The target is a DUF3219 domain-containing protein from Bacillales.

Target sequence: MATHIYLDNTPIQVVQYKQESVDGLQKVSIDFEVTSEMYHDTAVLLYQGAFHVRVPEDDIAFYGTIVRYSTSLTNLYEQNQTALYSLELKEGDPNEA

Starting nanobody, numbered sequentially along the chain: DVQLVESGGGLVQPGGSLRLSCAASGFTFSKYSMGWFRQAPGKEREFIGAISAKRGIEYYADSEQGRFTISRDNSKNTLYLQMNSLRPEDTAVYYCAKDKDTYMPGPYEDDYDYWGQGTLVTVSS

Structure prediction before any mutation:
């Protein structure tokens, strides 16, 4: 099971990772932790919505978009808190404009 | 002046459907994520879900997945909440809210800086 993925050049350490191939397209589902200190920067990152996704441990690379997003409700406005984020990224058309 | 005005609330029987609207003005609607919250009598305000501006990515609280759908129409500056299979527990005042930032929406009240006055939904036989 992979422990790290990259969204563009940003490393994400994953708690859970799942890869699927659907109709020849990659789909990656991850859970990862976001702390109170990471909250704003994570929101800025994910807002891009599309990334060159790399999973070096599995030799996986594709251009993908976020198709599913959720978080635990731990209040990251409180100090020293950690929430669990869940993302699904699905391989998409590299000619996005 | 930022203004959010919810409408579409009312009395509905269990199993019924309602579509709520939130008319927005005073800001560039298409640049901001928007959220829906509700408050039942005697309870704290509860996050329902949100939708991002850039790609329209939908985010729902776990307890409401599958019955509620958030959408937006940027040409009409309007946010929507479609509620199906309504239950008596869905009785609440429903509020729309504008995210402070132009980034991915979150579930916290502190993510939002402007709120509507609310629209009452009553689910009762």
């Amino acid at each position: 099971m992979a422990t790290h993925i990259y969204l563009d050049n940003t490393p994400i350490q994953v708690v859970q990772y799942k890869q699927e191939s659907v109709d020849g397209l990659q789909k990656v589902s991850i859970d990862f932790e976001v702390t109170s200190e990471m909250y704003h920067d994570t929101a800025v990152l994910l807002y891009q919505g599309a990334f060159h996704v790399r999973v070096p441990e599995d030799d996986i690379a594709f251009y993908g978009t976020i198709v599913r997003y959720s978080t635990s409700l731990t209040n990251l406005y409180e100090q020293n808190q950690t929430a669990l984020y869940s993302l699904e990224l699905k391989e998409g058309d590299p000619n996005e404009a | 002046d930022v203004q959010l005005v919810e409408s579409g609330g009312g009395l509905v029987q269990p199993g019924g459907s309602l579509r709520l609207s939130c008319a927005a003005s005073g800001f560039t609607f298409s640049k901001y994520s928007m959220g829906w919250f509700r408050q039942a009598p005697g309870k704290e305000r509860e996050f329902i879900g949100a939708i991002s501006a850039k790609r329209g990515i939908e985010y729902y609280a776990d307890s409401e997945q599958g019955r509620f759908t958030i959408s937006r129409d940027n040409s009409k500056n309007t946010l929507y909440l479609q509620m199906n299979s309504l239950r008596p527990e869905d009785t609440a005042v429903y509020y729309c809210a504008k995210d402070k930032d132009t980034y991915m929406p979150g579930p916290y009240e502190d993510d939002y800086d402007y709120w509507g006055q609310g629209t009452l939904v009553t689910v009762s036989s």

Every structure and every effect on binding described here is a computed prediction, not a measurement.

Which way does binding move with p.Arg55Tyr, in the binder's CDR2 loop? It is predicted to deteriorate. Arg55 hydrogen-bonds to the backbone of target Gln48 and rests against target Gly49. Tyrosine keeps the Gly49 contact and reaches target Pro94, but the hydrogen bond disappears, and binder Tyr103 loses touch with target His40. A bulky, rigid ring may fit poorly beside this target loop. The starting design remains the parent sequence, the best so far and the base for the next mutant.

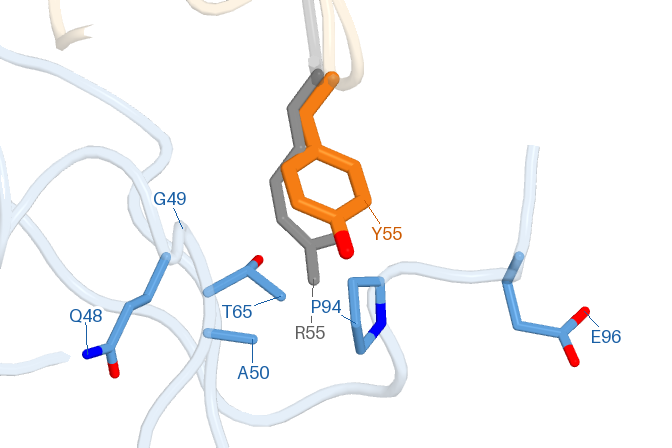
The p.Arg55Tyr site, with the old side chain in gray, the new one in orange and target residues, including Gln48, Gly49 and Pro94, in blue. Dashes in these pictures mark polar contacts in a single prediction; only those that persist from model to model count as bonds in the text.

Would the CDR2 mutant p.Ser52Thr outcompete the parent sequence for the target? Plausibly not; they look evenly matched in the prediction. Neither side chain makes a lasting target contact. Elsewhere, binder Ile57, Glu58 and Tyr60 pick up contacts with target Tyr69, while the CDR3 loop gives up packing on target Ala43 and Leu76 and a hydrogen bond to target Tyr77. These shifts may cancel out, and the mutant is set aside.

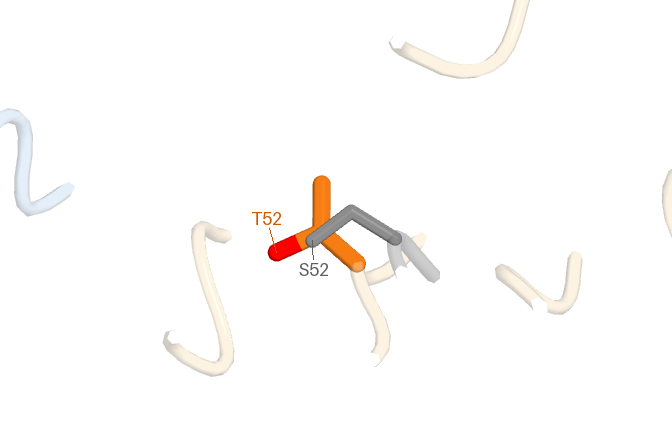
A close-up of p.Ser52Thr, with no target residue near enough to be drawn.

Does p.Ala53Ser, also in CDR2, make the association less stable? No, predicted stability is about the same. Ala53 only grazes target Tyr47, whereas the serine hydroxyl forms a hydrogen bond with it. A hydroxyl must trade away bonds to water to make such a contact, which may leave little net gain. Alanine stays.

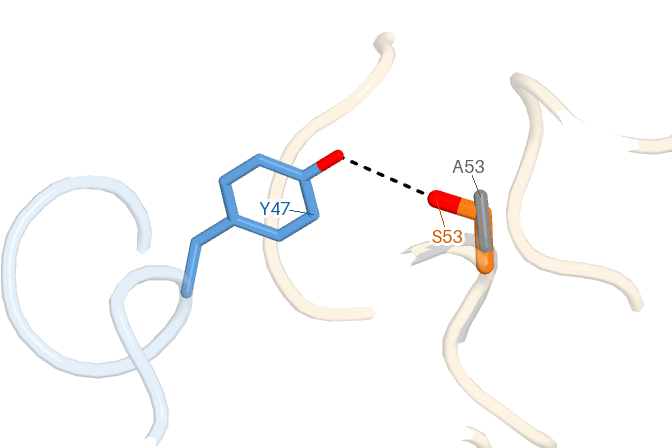
The p.Ala53Ser mutation beside target Tyr47.

In which direction, if any, does p.Asp111Ser in CDR3 shift binding? Sharply downward, according to the prediction. Asp111 lies against target Tyr39 and Tyr77 and hydrogen-bonds to both, while the serine mutant cannot be placed reliably on the target. A carboxylate is a good acceptor for tyrosine hydroxyls, and the shorter, neutral serine probably cannot stand in for it. Asp111 is retained.

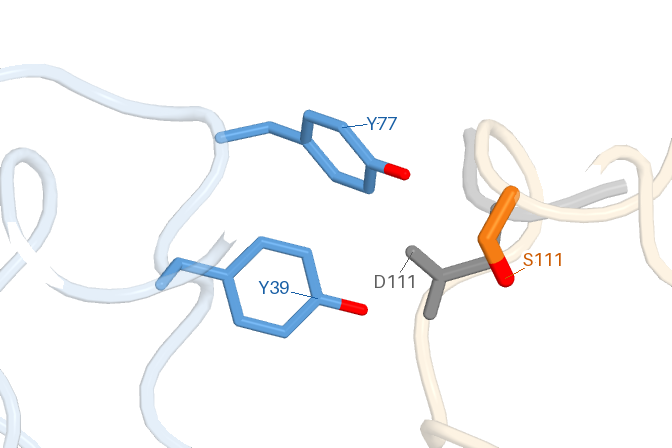
The p.Asp111Ser mutation with target Tyr39 and Tyr77.

Would a mutant combining p.Ser52Thr and p.Tyr59Phe in CDR2 outcompete the parent sequence? Yes, it is predicted to. Thr52 now leans on target Tyr47, where serine had no stable contact. Phe59 gives up tyrosine's hydrogen bond to target Thr71 but still covers the target strand at Tyr69, Ser70 and Thr71. Binder Arg55 also gains a salt bridge to target Asp93, and binder Met104 a backbone hydrogen bond to target Ala43. Since p.Ser52Thr alone was neutral, the gain presumably comes from Phe59 or from the pairing. Both mutations enter the parent sequence.

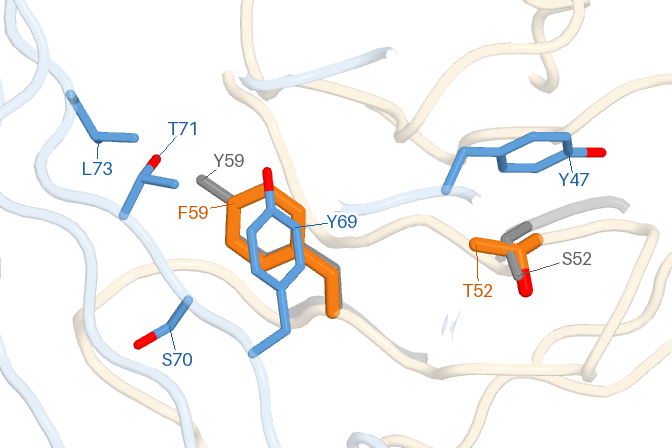
The p.Ser52Thr and p.Tyr59Phe mutations with target Tyr47, Tyr69, Ser70 and Thr71.

What happens to binding when p.Phe59Ala in CDR2 is paired with p.Tyr108Arg in CDR3? Predicted binding falls steeply, and no dependable bound arrangement emerges. Alanine removes the ring that covers the target strand. Arginine puts a positive charge where Tyr108 touches target Tyr39 and the stretch from Thr74 to Tyr77, with a hydrogen bond to the Thr74 backbone. Either mutation could be responsible, and neither is kept.

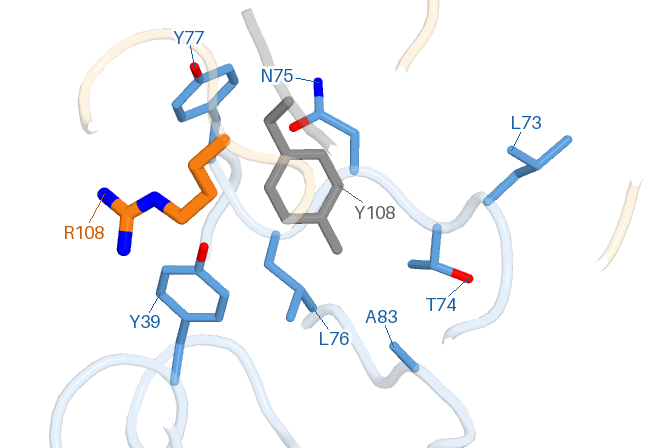
The p.Tyr108Arg site, with target residues including Tyr39 and Leu73 through Tyr77.

Would the CDR3 mutant p.Thr102Gly win the target from the parent sequence? Probably not, as the two are computed to be about level. In this parent Thr102 merely brushes target Tyr47, and glycine does the same. Binder Lys54 gains a backbone hydrogen bond to that tyrosine and binder Tyr103 settles against it, without evident benefit. The threonine side chain seems to contribute little, but the parent stays as it is.

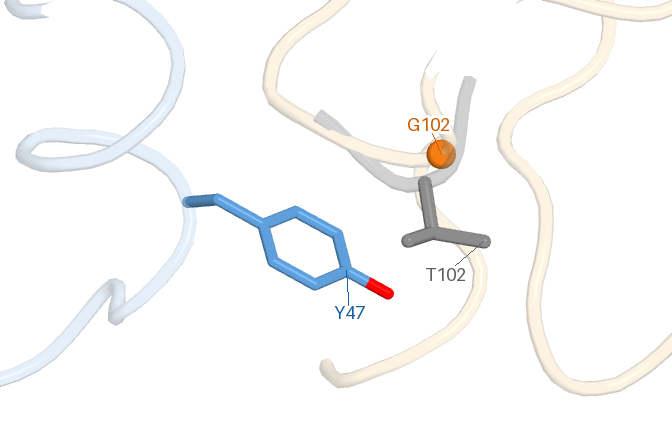
The p.Thr102Gly mutation near target Tyr47.

Do p.Arg55Ile in CDR2 and p.Tyr108His in CDR3 together destabilize the association? Yes, it is expected to be far less stable, and the mutant's position on the target is uncertain. Isoleucine cannot reproduce arginine's polar links to target Gln48 and Asp93, and histidine offers a smaller, more polar ring to the target loop around Asn75. Their effects cannot be separated here, and both are dropped.

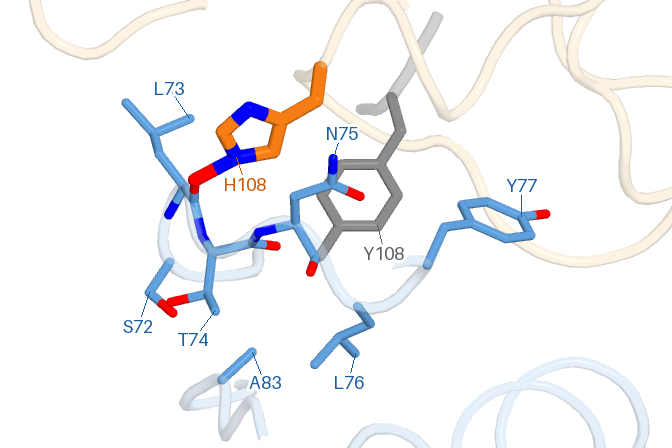
The p.Tyr108His site, with target Ser72 through Tyr77 and Ala83.

Is the complex less stable with both p.Tyr108Phe and p.Asp110Glu in CDR3? Yes, modelled stability declines. Phe108 preserves the ring's packing but lacks the hydroxyl that bonds to the backbone of target Thr74. Glu110 keeps aspartate's contacts with target Tyr77 and adds a hydrogen bond to target Asn75. The cost might come from holding a large ring there without its polar anchor, or from ordering the more flexible glutamate. The parent sequence is unchanged.

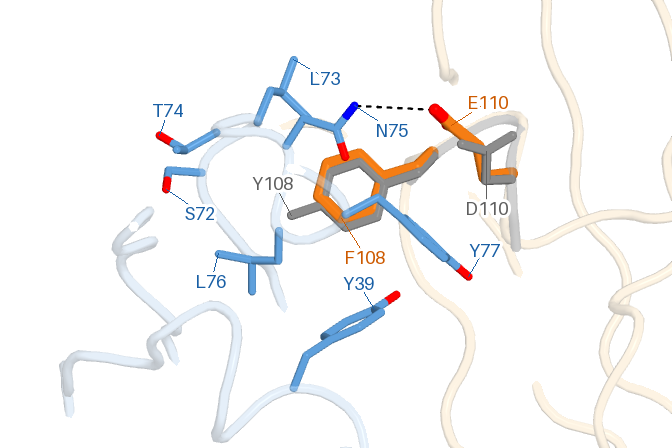
The p.Tyr108Phe and p.Asp110Glu mutations with target Tyr39 and Ser72 through Tyr77.

Which way does binding go if p.Tyr108Phe comes with p.Asp110Phe? It is predicted to weaken. Phe108 now touches target Leu73, Thr74 and Asn75, without tyrosine's hydrogen bond or its reach to target Tyr39, Leu76 and Tyr77. Phe110 lies on target Asn75 and Tyr77 but loses the backbone bond to the latter. Binder Asp111 also loses its bond to target Tyr39 and its packing on Tyr77, and binder Met104 its bond to target Ala43. This disturbance of CDR3 apparently outweighs new CDR2 contacts with target Tyr69, and the pair is discarded.

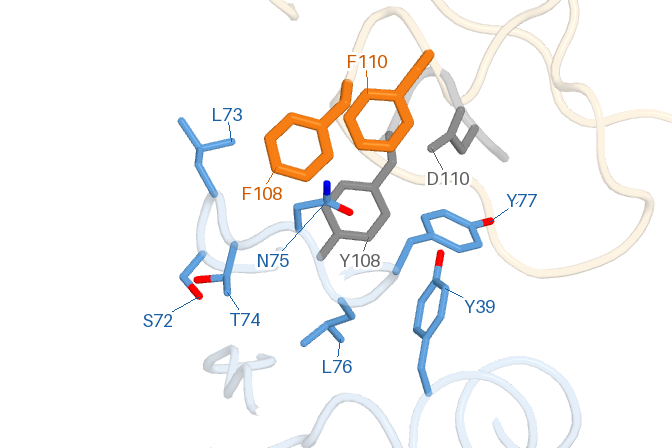
The p.Tyr108Phe and p.Asp110Phe mutations with target Tyr39 and Ser72 through Tyr77.

Would a mutant carrying p.Ala53Arg in CDR2 and p.Asp111Phe in CDR3 outcompete the parent sequence? No, it is predicted to lose by a wide margin, with no trustworthy placement on the target. A long, charged side chain replaces the alanine next to target Tyr47, and phenylalanine removes the carboxylate that bonds to target Tyr39 and Tyr77. Given the result for p.Asp111Ser, losing aspartate could be enough, though arginine may add to the damage. Neither is carried forward.

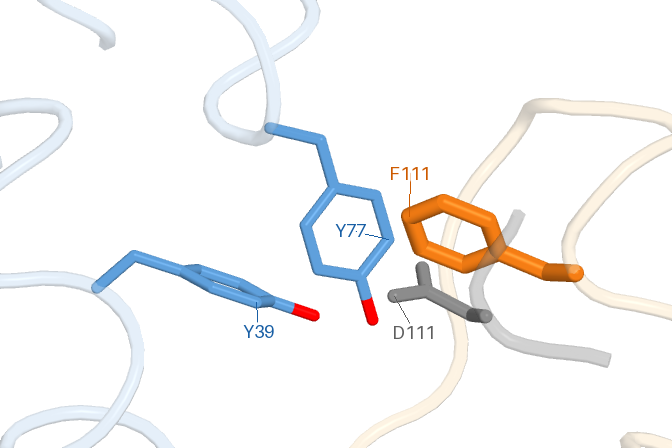
The p.Asp111Phe site with target Tyr39 and Tyr77.

Does p.Tyr108Val in CDR3 make the association less stable? No, it is predicted to become more stable. Of tyrosine's broad set of contacts, valine keeps only the one with target Asn75. Binder Asp110 now touches and hydrogen-bonds to that asparagine, and binder Tyr103 packs against target Tyr47. Hydrogen bonds from binder Asp110 and Asp111 to target Tyr77 are lost, as is that from binder Met104 to target Ala43. The contacts alone do not explain the gain; perhaps a compact, branched residue lets CDR3 sit with less strain. Val108 joins the parent sequence.

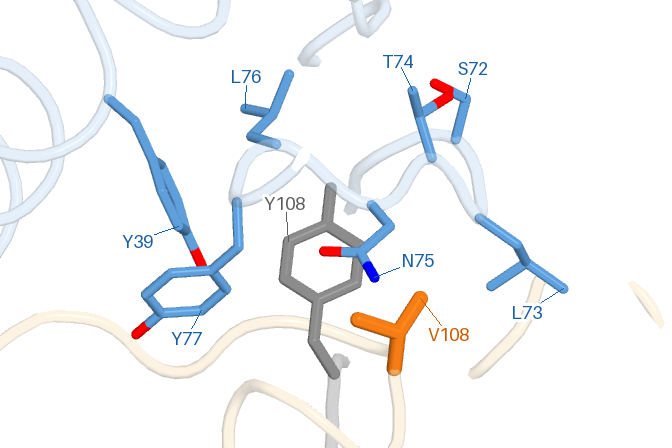
The p.Tyr108Val mutation with target Tyr39 and Ser72 through Tyr77.

How does binding respond to p.Pro107Leu in CDR3? It deteriorates greatly in the prediction. Pro107 rests on target Leu73, and although leucine is also hydrophobic, the mutant finds no convincing way to sit on the target. Proline restricts the backbone, so it may hold the loop in a shape that leucine cannot maintain. Proline stays.

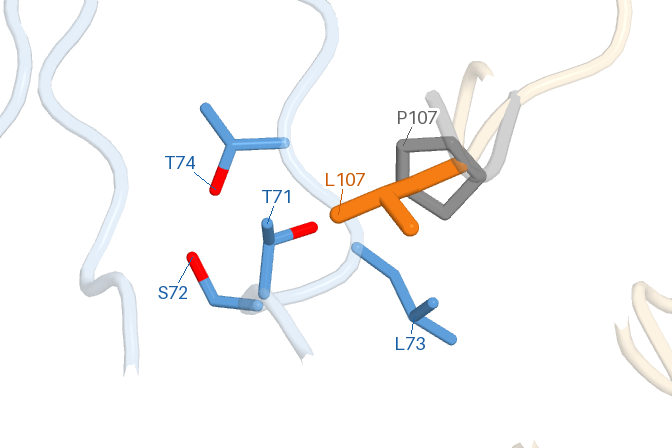
The p.Pro107Leu mutant laid onto the parent's pose, with target Thr71 through Thr74.

Would p.Phe59Tyr, which restores the original CDR2 residue, give an edge over the parent sequence? No, this mutant is expected to lose. The ring still covers target Tyr69, Ser70 and Thr71, and tyrosine adds hydrogen bonds to the backbone and side chain of Thr71. Binder Asp111 regains its bond to target Tyr77, but binder Pro105 loses a backbone bond to target Tyr69, and binder Asp110 no longer packs against target Asn75. The hydroxyl may cost more in lost hydration or altered fit than its bonds repay. This single mutation isolates a predicted preference for Phe59, which is kept.

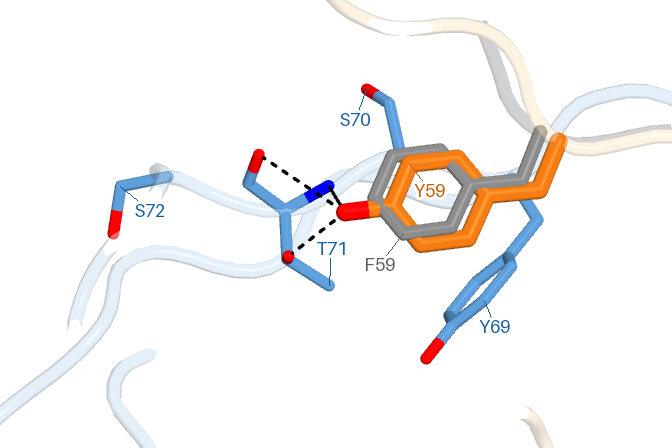
The p.Phe59Tyr mutation with target Tyr69 through Ser72.

Does p.Arg55Thr in CDR2 loosen the association? No, computed stability hardly changes. Threonine only skims target Tyr47, Gln48 and Gly49, giving up arginine's hydrogen bond to Gln48 and salt bridge to target Asp93. Target Tyr69 gains a contact with binder Ile57 and loses its bond to binder Pro105. Arginine's polar links thus seem dispensable, which suggests that the earlier tyrosine at this position suffered from its bulk. The parent sequence keeps Arg55.

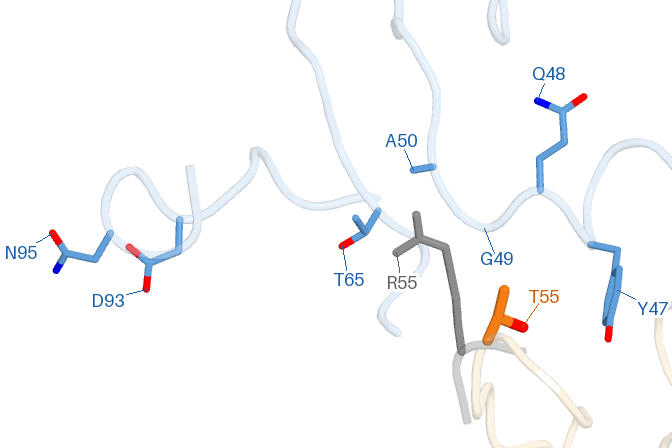
The p.Arg55Thr site, with target residues including Tyr47, Gln48, Gly49 and Asp93.

In which direction does p.Tyr103Phe in CDR3 take binding? Far downward, by the prediction, leaving no reliable bound structure. Tyr103 lies along a target helix, touching His40, Ala43, Val44 and Tyr47. Phenylalanine lacks only the hydroxyl, and no hydrogen bond from that group to the target is seen, so the contacts do not account for so large a loss. The hydroxyl might support the binder's own loop shape. Tyr103 remains.

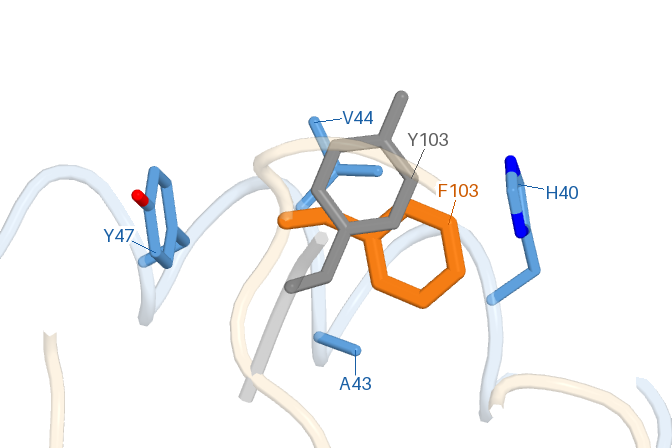
The p.Tyr103Phe mutation with target His40, Ala43, Val44 and Tyr47.

Would the CDR3 mutant p.Thr102Ile outcompete the parent sequence? Yes, the prediction suggests it would. Where Thr102 scarcely reaches target Tyr47, Ile102 hydrogen-bonds to it through the binder's backbone, although binder Pro105 loses its bond to target Tyr69. The new side chain does not itself pack against the target, so it may work by steadying the loop, with a hydrophobic bulk that neither threonine nor glycine supplies. The mutation is kept.

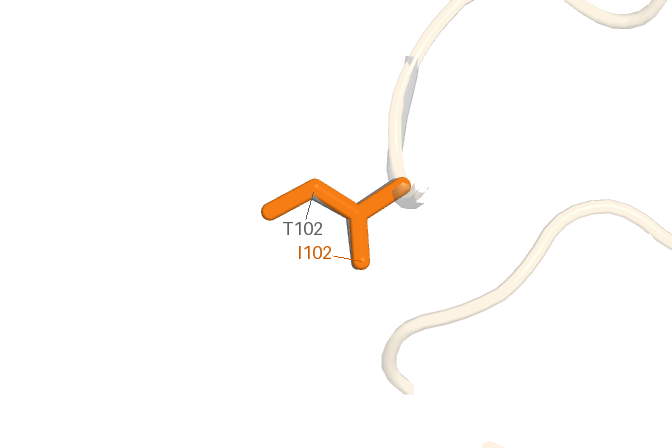
A close-up of p.Thr102Ile, with no target residue near enough to be drawn.

The best design overall carries p.Ser52Thr, p.Tyr59Phe, p.Thr102Ile and p.Tyr108Val. It is predicted to bind far better than the starting nanobody, and its interface is modelled with confidence.

Final sequence: DVQLVESGGGLVQPGGSLRLSCAASGFTFSKYSMGWFRQAPGKEREFIGAITAKRGIEFYADSEQGRFTISRDNSKNTLYLQMNSLRPEDTAVYYCAKDKDIYMPGPVEDDYDYWGQGTLVTVSS

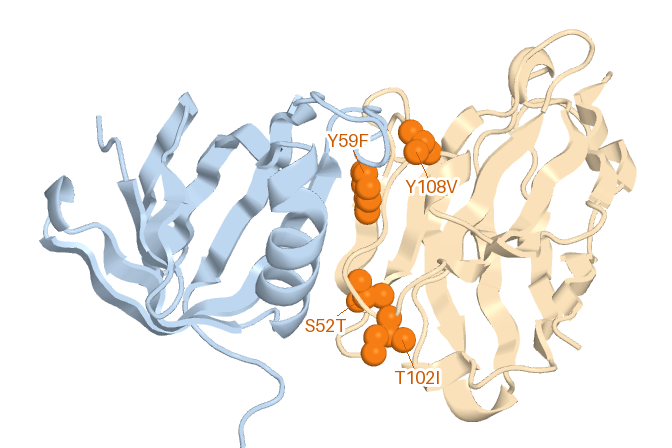
The whole final complex, with the target in pale blue, the binder in pale orange and the side chains that differ from the start as orange spheres.

The predictions favor a binder that covers the target helix from Tyr39 to Gln48, the strand around Tyr69 and the stretch from Leu73 to Tyr77. In the binder's CDR3, they favor tyrosine at 103 against the helix, proline at 107 on target Leu73, and aspartate at 111 beside target Tyr39 and Tyr77. A single substitution at each of these positions brings a large predicted loss, even one as mild as removing a hydroxyl. Binder Met104 bridges helix and strand, binder Lys54 meets target Tyr47 and binder Ile57 meets target Ile66, though no mutant tests these three.

Around that core, the predictions prefer nonpolar side chains on the binder: phenylalanine at 59 over the strand, isoleucine at 102, and a compact valine at 108 next to target Asn75. Binder Thr52 sits against target Tyr47 with no benefit shown on its own, and binder Asp110 bonds to target Asn75, its replacements having been tried only in pairs that fared worse. Binder positions 53 and 55 tolerate serine and threonine respectively, but tyrosine at 55 is best avoided. So is adding hydrogen bonds for their own sake, since at both 59 and 108 predicted binding is better with a nonpolar residue than with a hydrogen-bonding tyrosine.